Engineer: What surface does the binder cover? The target is a glutathione S-transferase N-terminal domain-containing protein from Miltoncostaea, possibly just one domain of it.

Target: MTLYDAPGCWKCVEVKRALDGLGLEYRAVTVRGDPAARAALVAAQGEPPQVPMLVDGGLAVWDRRRILAYLAETYGGAAPEGAGFRDLPSYMGGVCAVDDPGAC

Starting binder, a 73-residue minibinder: MSRATARRNARAIKLFDSPEENASVVRAAERGDEELLRAAAEMLREKGLGGLTIEDLQETGLALKEILEEEAS

This is the structural model for those sequences.
């Protein structure tokens, strides 16, 4: 299990807290200055790449709320708070742009 | 990929997709058509899901069919 993150990504911190609370072991991959990590994000998502992204058993899931929903369904975690996923702009919903860390 | 992993991935798809979208993934997997599987992969990317090879997506789609049949019984 791999979590792609970036410095200053508080949405990534929330995913890490959820993983820790479930007792799940994972590898954190920081994409800053790592072309291979950025390429992995683009290969799964397309441009522009965004964090957080969780890879579990070959499946990539991105967006904080989608990741939390996945963990709740798969591992019995708490469902994401603020169940109004719909109608939120994606930039407010759970991702930070890798190429613009100030946009987090 | 293992049957358990294929079923876990299929439940993730079911969580995020509508019934119509689930049916599209199942049809692509049943036919084994690479073009249909690539179209399904693109649809799933819009739902924040990716990273599966075409072969793994087909196995996942067949697992999704199994899950949907189980729930219909």
């Amino acid at each position: 299990m791999t979590l792609y993150d970036a410095p200053g990504c508080w949405k990534c911190v929330e995913v890490k807290r959820a993983l820790d609370g479930l007792g799940l072991e994972y590898r954190a991959v920081t994409v800053r200055g790592d072309p291979a990590a950025r390429a992995a994000l683009v290969a799964a998502q397309g441009e522009p790449p965004q964090v957080p992204m969780l890879v579990d058993g070959g499946l990539a899931v991105w967006d904080r709320r989608r990741i939390l929903a996945y963990l709740a369904e798969t591992y019995g975690g708490a469902a994401p708070e603020g169940a109004g996923f719909r109608d939120l702009p994606s930039y407010m919903g759970g991702v930070c742009a890798v190429d613009d860390p100030g946009a987090c | 990929m293992s049957r358990a992993t294929a079923r876990r991935n299929a439940r993730a798809i079911k969580l995020f997709d509508s019934p119509e979208e689930n049916a599209s993934v199942v049809r692509a997997a049943e036919r084994g058509d690479e073009e249909l599987l690539r179209a399904a992969a693109e649809m799933l990317r819009e739902k924040g899901l990716g990273g599966l090879t075409i072969e793994d997506l087909q196995e996942t789609g067949l697992a999704l069919k199994e899950i949907l049949e189980e729930e219909a019984s």

Analyst: It covers a strand and the helices beside it. The binder's first helix lies across target L59, V61, R66, A69, Y70 and E73, with binder R8 forming a salt bridge to target D56. The end of its third helix and the following loop run along target A60 and W62. Every structure and outcome here is computed, and none comes from an assay.

Engineer: Taking the starting binder as the reference, what's the verdict on N9Y+F16L+R45H?

Analyst: Highly detrimental, by prediction. In the reference, binder N9 rests on target L59, F16 on target V61 and R66, and R45 on target Q45 and W62, with a hydrogen bond to A44's backbone. The variant has no reliable pose, and no single edit can be blamed.

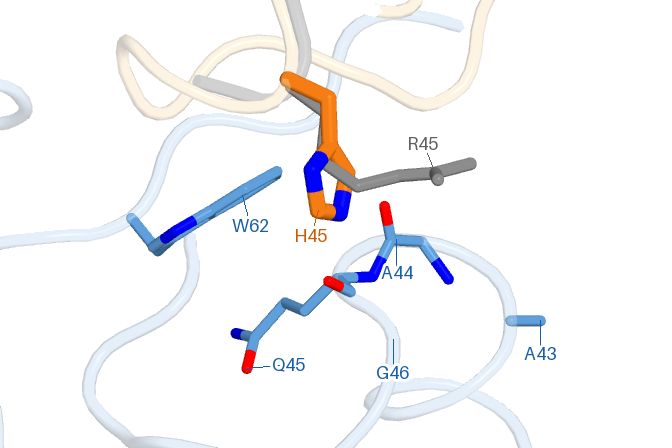
R45H near target A44, Q45 and W62, with the old side chain gray, the new one orange and target residues blue. Throughout, dashed lines are the polar contacts of just the one model drawn; the text goes by what most predictions agree on, which may be fewer bonds.

Engineer: With A41K, does the binder become less sticky toward the target?

Analyst: No, it is predicted to be about equally sticky. Neither alanine nor lysine at this third-helix position makes a lasting contact with the target, which probably explains the tolerance. The reference stays.

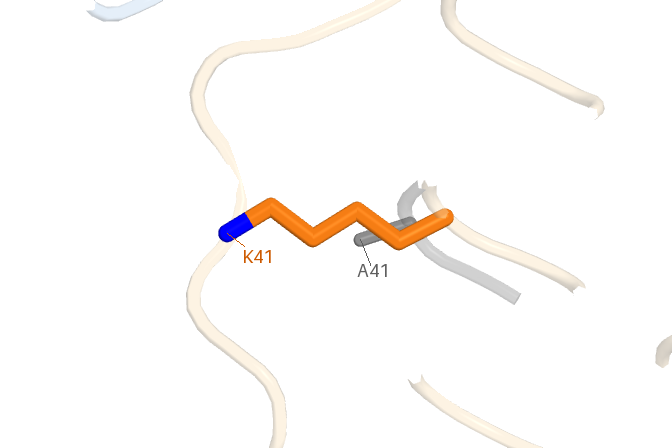
A41K, with no target residue close enough to draw.

Engineer: I'm thinking about F16L+A41K+E59I. Worth it?

Analyst: Probably not; binding is predicted to fall. Binder L16 still touches target V61 and R66 and adds a backbone hydrogen bond to R66, while binder R45 shifts its hydrogen bond from target A44 to Q45. Binder positions 41 and 59 stay off the interface. Leucine may fill the site less well than a ring, but this step doesn't isolate it.

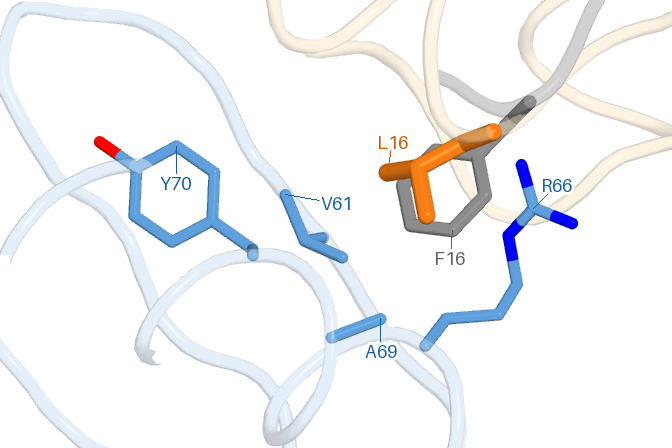
F16L beside target V61, R66, A69 and Y70.

Engineer: Does F16L+E46D+L49N strengthen or weaken the complex?

Analyst: It weakens it in the prediction. Binder L16 keeps its partners and reaches target F85, but D46 loses the glutamate's slight touch on target R66. In the binder's loop, L49 covers target L59 and V61, whereas N49 meets only V61. A polar amide plausibly suits that greasy patch poorly, though the edits can't be separated.

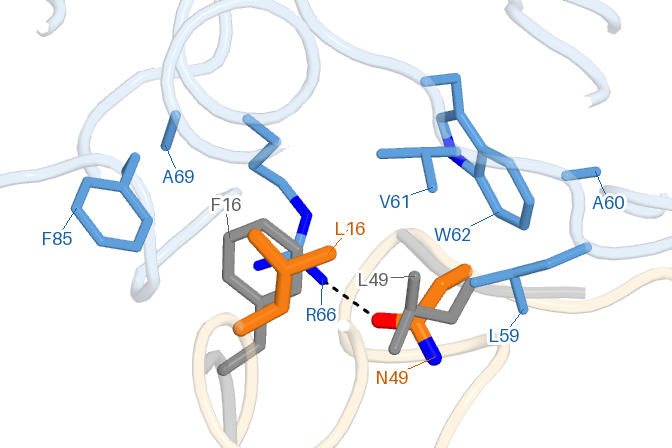
F16L and L49N around target L59, V61, R66 and F85.

Engineer: Verdict on N9S+R45H+L49F?

Analyst: Predicted to be very detrimental. The edits replace binder side chains resting on target L59, V61, Q45 and W62, and no dependable pose emerges. As in the first step, binder N9 and R45 change together, so either is a suspect.

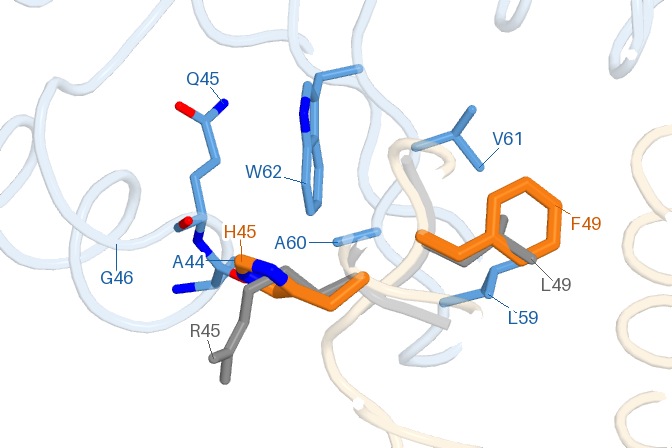
R45H and L49F near target Q45, L59, V61 and W62.

Engineer: Does R8H make the binder less sticky?

Analyst: Yes, far less, in the model. Binder R8 pairs with target D56, hydrogen-bonds to Y75 and leans on T74. Histidine keeps T74 and finds a hydrogen bond to target Y70, but loses D56 and Y75. Its short, rigid side chain probably can't make a good polar contact with the aspartate.

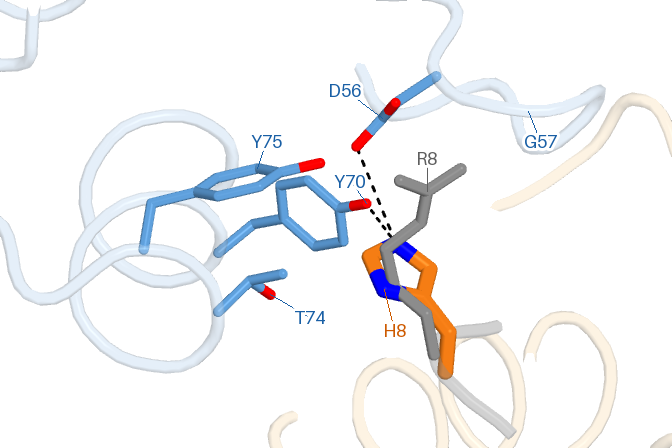
R8H among target D56, Y70, T74 and Y75.

Engineer: Is E34P+E59I+T60S worth it?

Analyst: Probably, yes. A gain in binding is predicted, and this becomes the reference. Binder position 34, in the third helix, and 59 and 60, in the fourth, make no steady target contact before or after. Elsewhere, binder R8 gains packing and a hydrogen bond with target Y70, while binder N9 leaves target L59 and binder L49 leaves target V61. The effect may come through the binder's own fold, since proline often suits the start of a helix, but no edit can be credited individually.

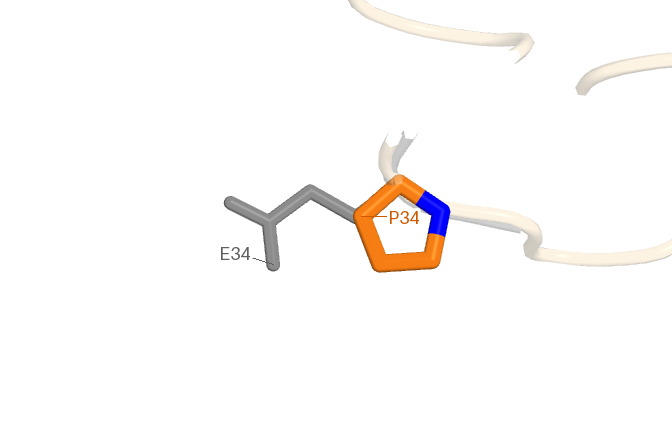
E34P, with the old binder laid onto the new pose and no target residue near enough to draw.

Engineer: Does D17F+E46M+L49F strengthen or weaken the complex?

Analyst: It is predicted to weaken it greatly. Binder positions 17 and 46 lose their glancing contacts with target R86 and S90. Binder F49 sits on target V61 instead of L59, and binder F16 moves from V61 to A69. The new ring may be crowding its neighbour, though the other edits could contribute.

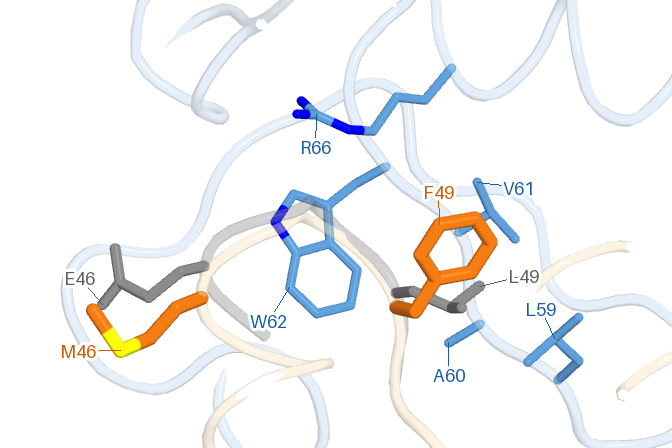
L49F and E46M near target L59, V61, W62 and R66.

Engineer: Verdict on A12P+E46M+G48Q?

Analyst: Severely detrimental in the prediction, with no trustworthy pose. In the reference, binder A12 sits against target Y70, E46 grazes target S90, and G48 forms a backbone hydrogen bond with target W62. Proline can distort a helix, and glutamine may not adopt the backbone shape glycine allows. Either could contribute.

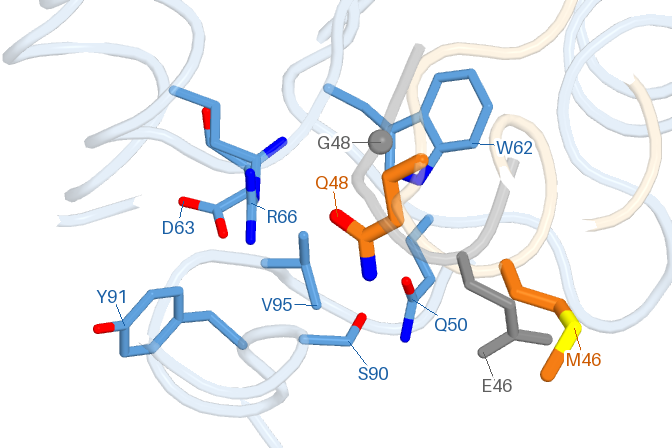
G48Q and E46M near target W62, R66 and S90, with the variant laid onto the earlier design's pose.

Engineer: With L49F alone, is the binder less sticky?

Analyst: Yes, it is predicted to be less sticky. Both leucine and phenylalanine rest on target L59, so the contacts don't explain the loss. My inference is that shape matters here as well as hydrophobicity, and a branched side chain fits better than a flat ring.

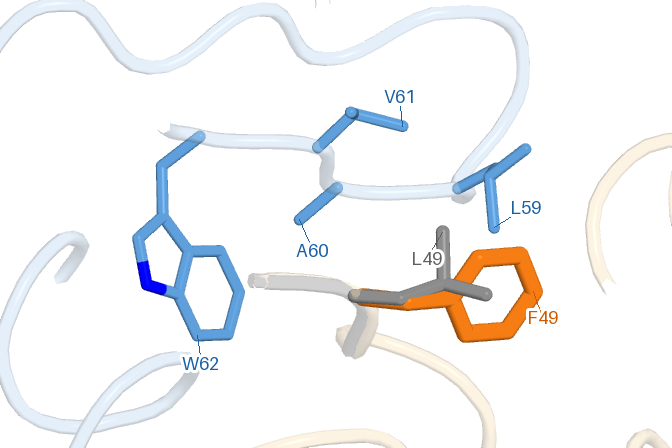
L49F beside target L59, A60, V61 and W62.

Engineer: What about G50L? Worth it?

Analyst: Probably not; predicted binding falls sharply. Binder G50 makes a backbone-to-backbone hydrogen bond with target A60, and with leucine the complex can't be placed with confidence. The loop probably needs glycine's small size or backbone freedom to lie against the strand.

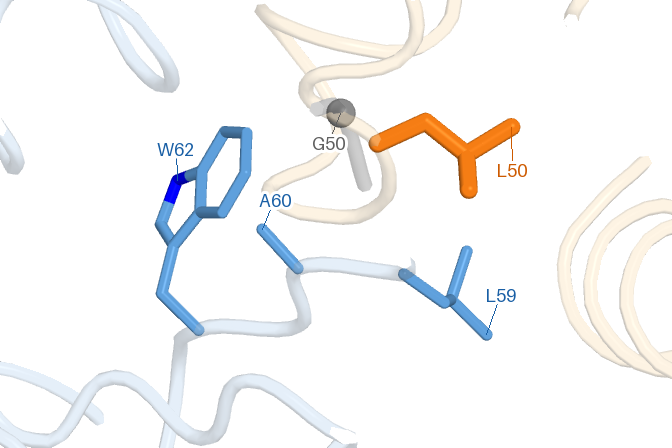
G50L near target L59, A60 and W62.

Engineer: Does D17A strengthen or weaken the complex?

Analyst: It strengthens it, by prediction, and joins the reference. Binder position 17, in the loop after the first helix, only brushes target R86 with either residue. The contacts offer no explanation, especially as an acid near an arginine might seem useful.

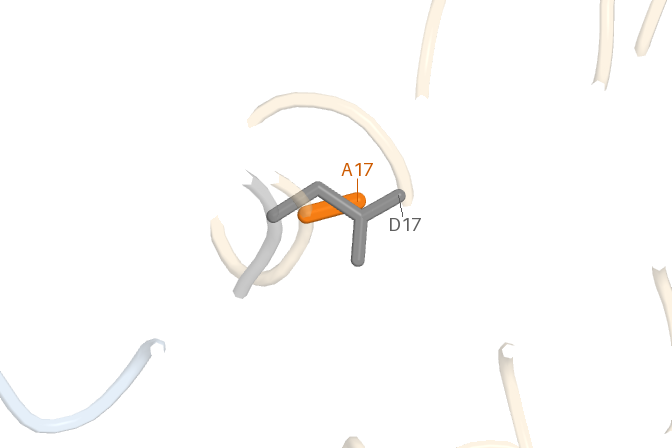
D17A, with no target residue within drawing range.

Engineer: Verdict on F16S+L49Y+L52F?

Analyst: Strongly detrimental in the model, and no convincing pose remains. In the current reference, binder F16 covers target V61, R66 and F85, binder L49 meets target L59 and V61, and binder L52 also meets L59. Shrinking one side chain while enlarging the others probably disrupts this hydrophobic cluster, but the blame can't be divided.

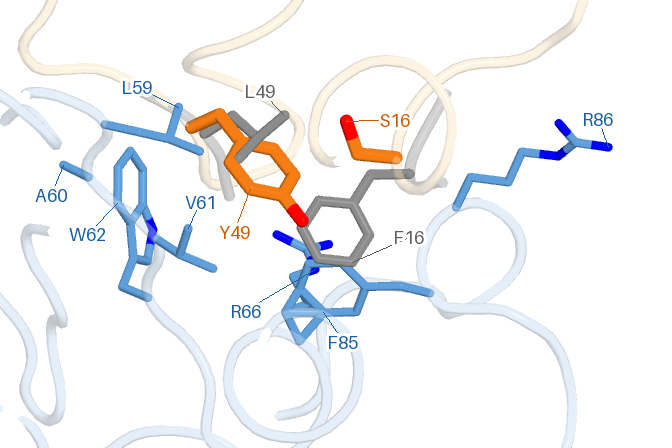
L49Y and F16S around target L59, V61, R66 and F85.

Engineer: Does A12P+A17L+E46D leave the binder less sticky?

Analyst: Yes, predicted binding drops. Binder P12 still lies on target Y70, so proline here doesn't always destroy the pose. Binder L17 loses its touch on target R86, and D46 no longer grazes target L88. Binder R11 gains a salt bridge to target E73, but R8 loses its salt bridge to target D56 and its hydrogen bonds to the D56 and G57 backbone. Proline may be shifting the first helix, although that isn't isolated.

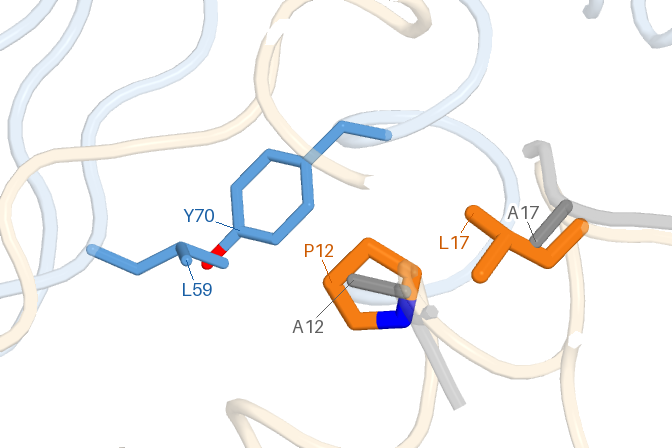
A12P and A17L, with target L59 and Y70.

Engineer: I'm considering R8L+L15Y+A17E. Worth it?

Analyst: Probably not; a large loss of binding is predicted. Binder L8 keeps only target T74, giving up D56, G57 and Y70. Binder Y15 retains target A69, E73 and F85 but loses the backbone hydrogen bond to R86, which E17 only skims. Leucine's inability to hydrogen-bond to target D56 is a likely factor, among edits that come together.

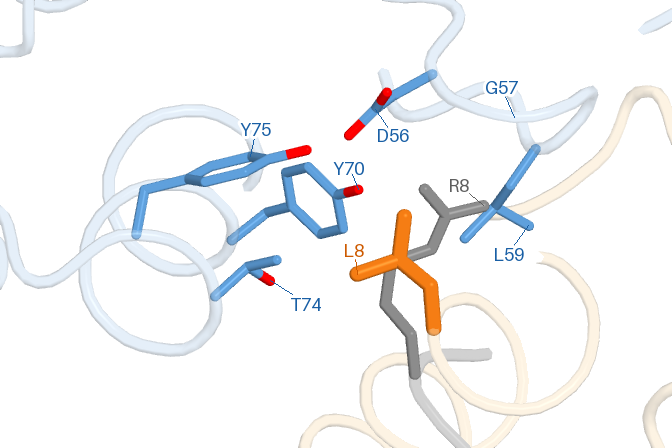
R8L among target D56, G57, Y70 and T74.

Engineer: Does L15V strengthen or weaken the complex?

Analyst: It weakens the modelled complex. Binder L15 spans target A69, E73 and F85. Valine keeps E73 and the backbone hydrogen bond to target R86, but loses A69 and F85. It is probably too short for this patch, and it also favors helices less than leucine does.

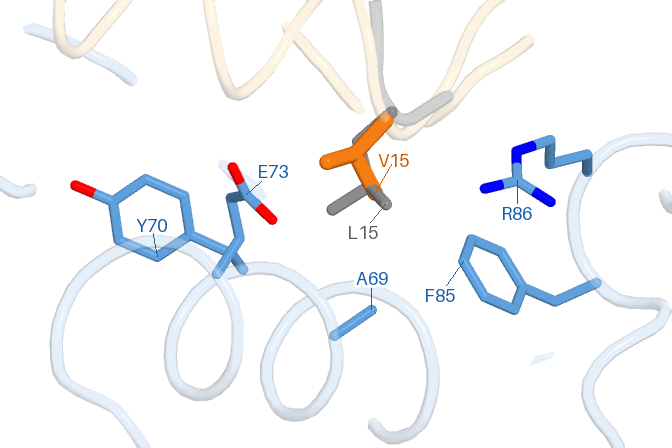
L15V near target A69, E73, F85 and R86.

Engineer: Verdict on F16Y?

Analyst: Detrimental, by prediction. Binder Y16 keeps target V61, R66 and F85 and adds a hydrogen bond to R66's backbone, while binder L15 loses target E73. Fitting a hydroxyl into this snug site may cost more than the new bond returns.

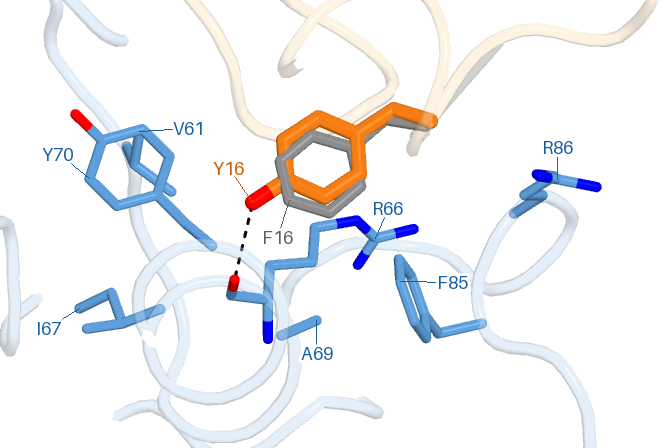
F16Y among target V61, R66 and F85.

Engineer: With R8Q, does the binder become less sticky?

Analyst: No, it is expected to be about as sticky, so the reference keeps arginine. Binder Q8 gives up the salt bridge but hydrogen-bonds to target D56 and Y70 and still leans on T74. Binder N9 also regains target L59. Histidine and leucine both lose D56, so a polar link to it seems to matter more than a positive charge.

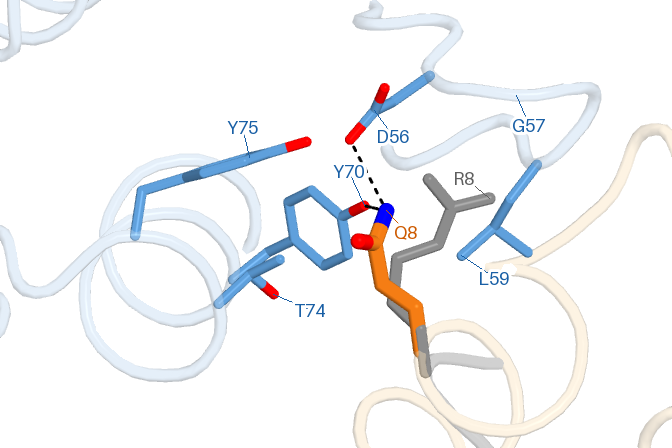
R8Q among target D56, Y70 and T74.

Engineer: Is G51Q worth it?

Analyst: Probably not; binding is predicted to decline. Binder G51 lies lightly against target G58 and A60, whereas glutamine packs against target V55 and A60. The added contact doesn't account for a loss. Possibly the loop needs glycine's flexibility here too.

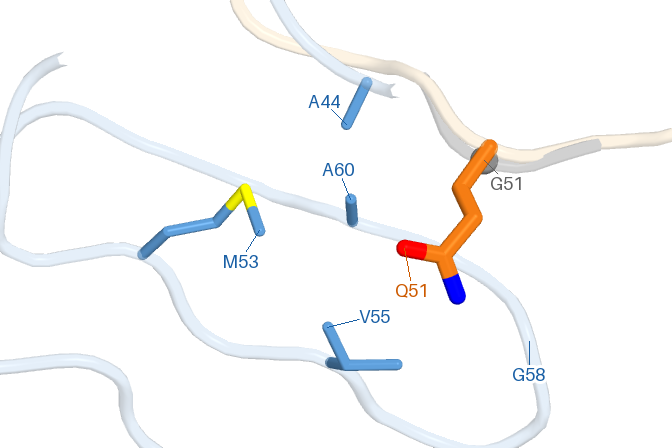
G51Q near target V55, G58 and A60.

Engineer: Which design comes out best overall?

Analyst: The starting binder with D17A+E34P+E59I+T60S. It is predicted to bind better than the start, with a confidently modelled interface, although none of those edits makes a substantial target contact.

Final binder: MSRATARRNARAIKLFASPEENASVVRAAERGDPELLRAAAEMLREKGLGGLTIEDLQISGLALKEILEEEAS

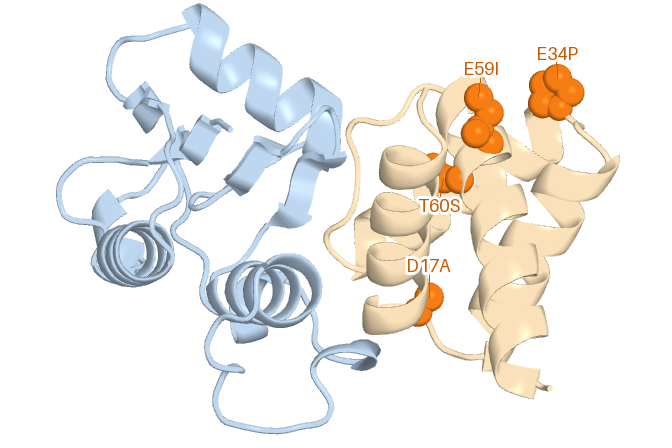
The whole final complex, with the target pale blue, the binder pale orange and side chains that differ from the start as orange spheres.

Engineer: So what does this target want from a binder?

Analyst: On the first helix, the predictions favor arginine or glutamine at binder position 8, long and polar enough to engage target D56. They favor leucine at 15, across target A69, E73 and F85, and phenylalanine at 16, against target V61, R66 and F85. Along the strand, they favor leucine at binder 49 over target L59 and V61, and glycine at 50, bonded to the backbone of target A60. Glycine is also preferred at binder 51, and alanine over aspartate at 17.

Binder A12 on target Y70, R45 on target Q45 and W62, G48 on the W62 backbone and L52 on target L59 are sensible to keep, though none is edited alone. So is the unedited binder K47, which hydrogen-bonds to target R66 and R86.

The predictions argue against histidine at binder 8, valine at 15, tyrosine at 16, a ring at 49, and bulky replacements for the loop glycines. They favor preserving the close-fitting centre of the interface and seeking gains at its rim or beyond.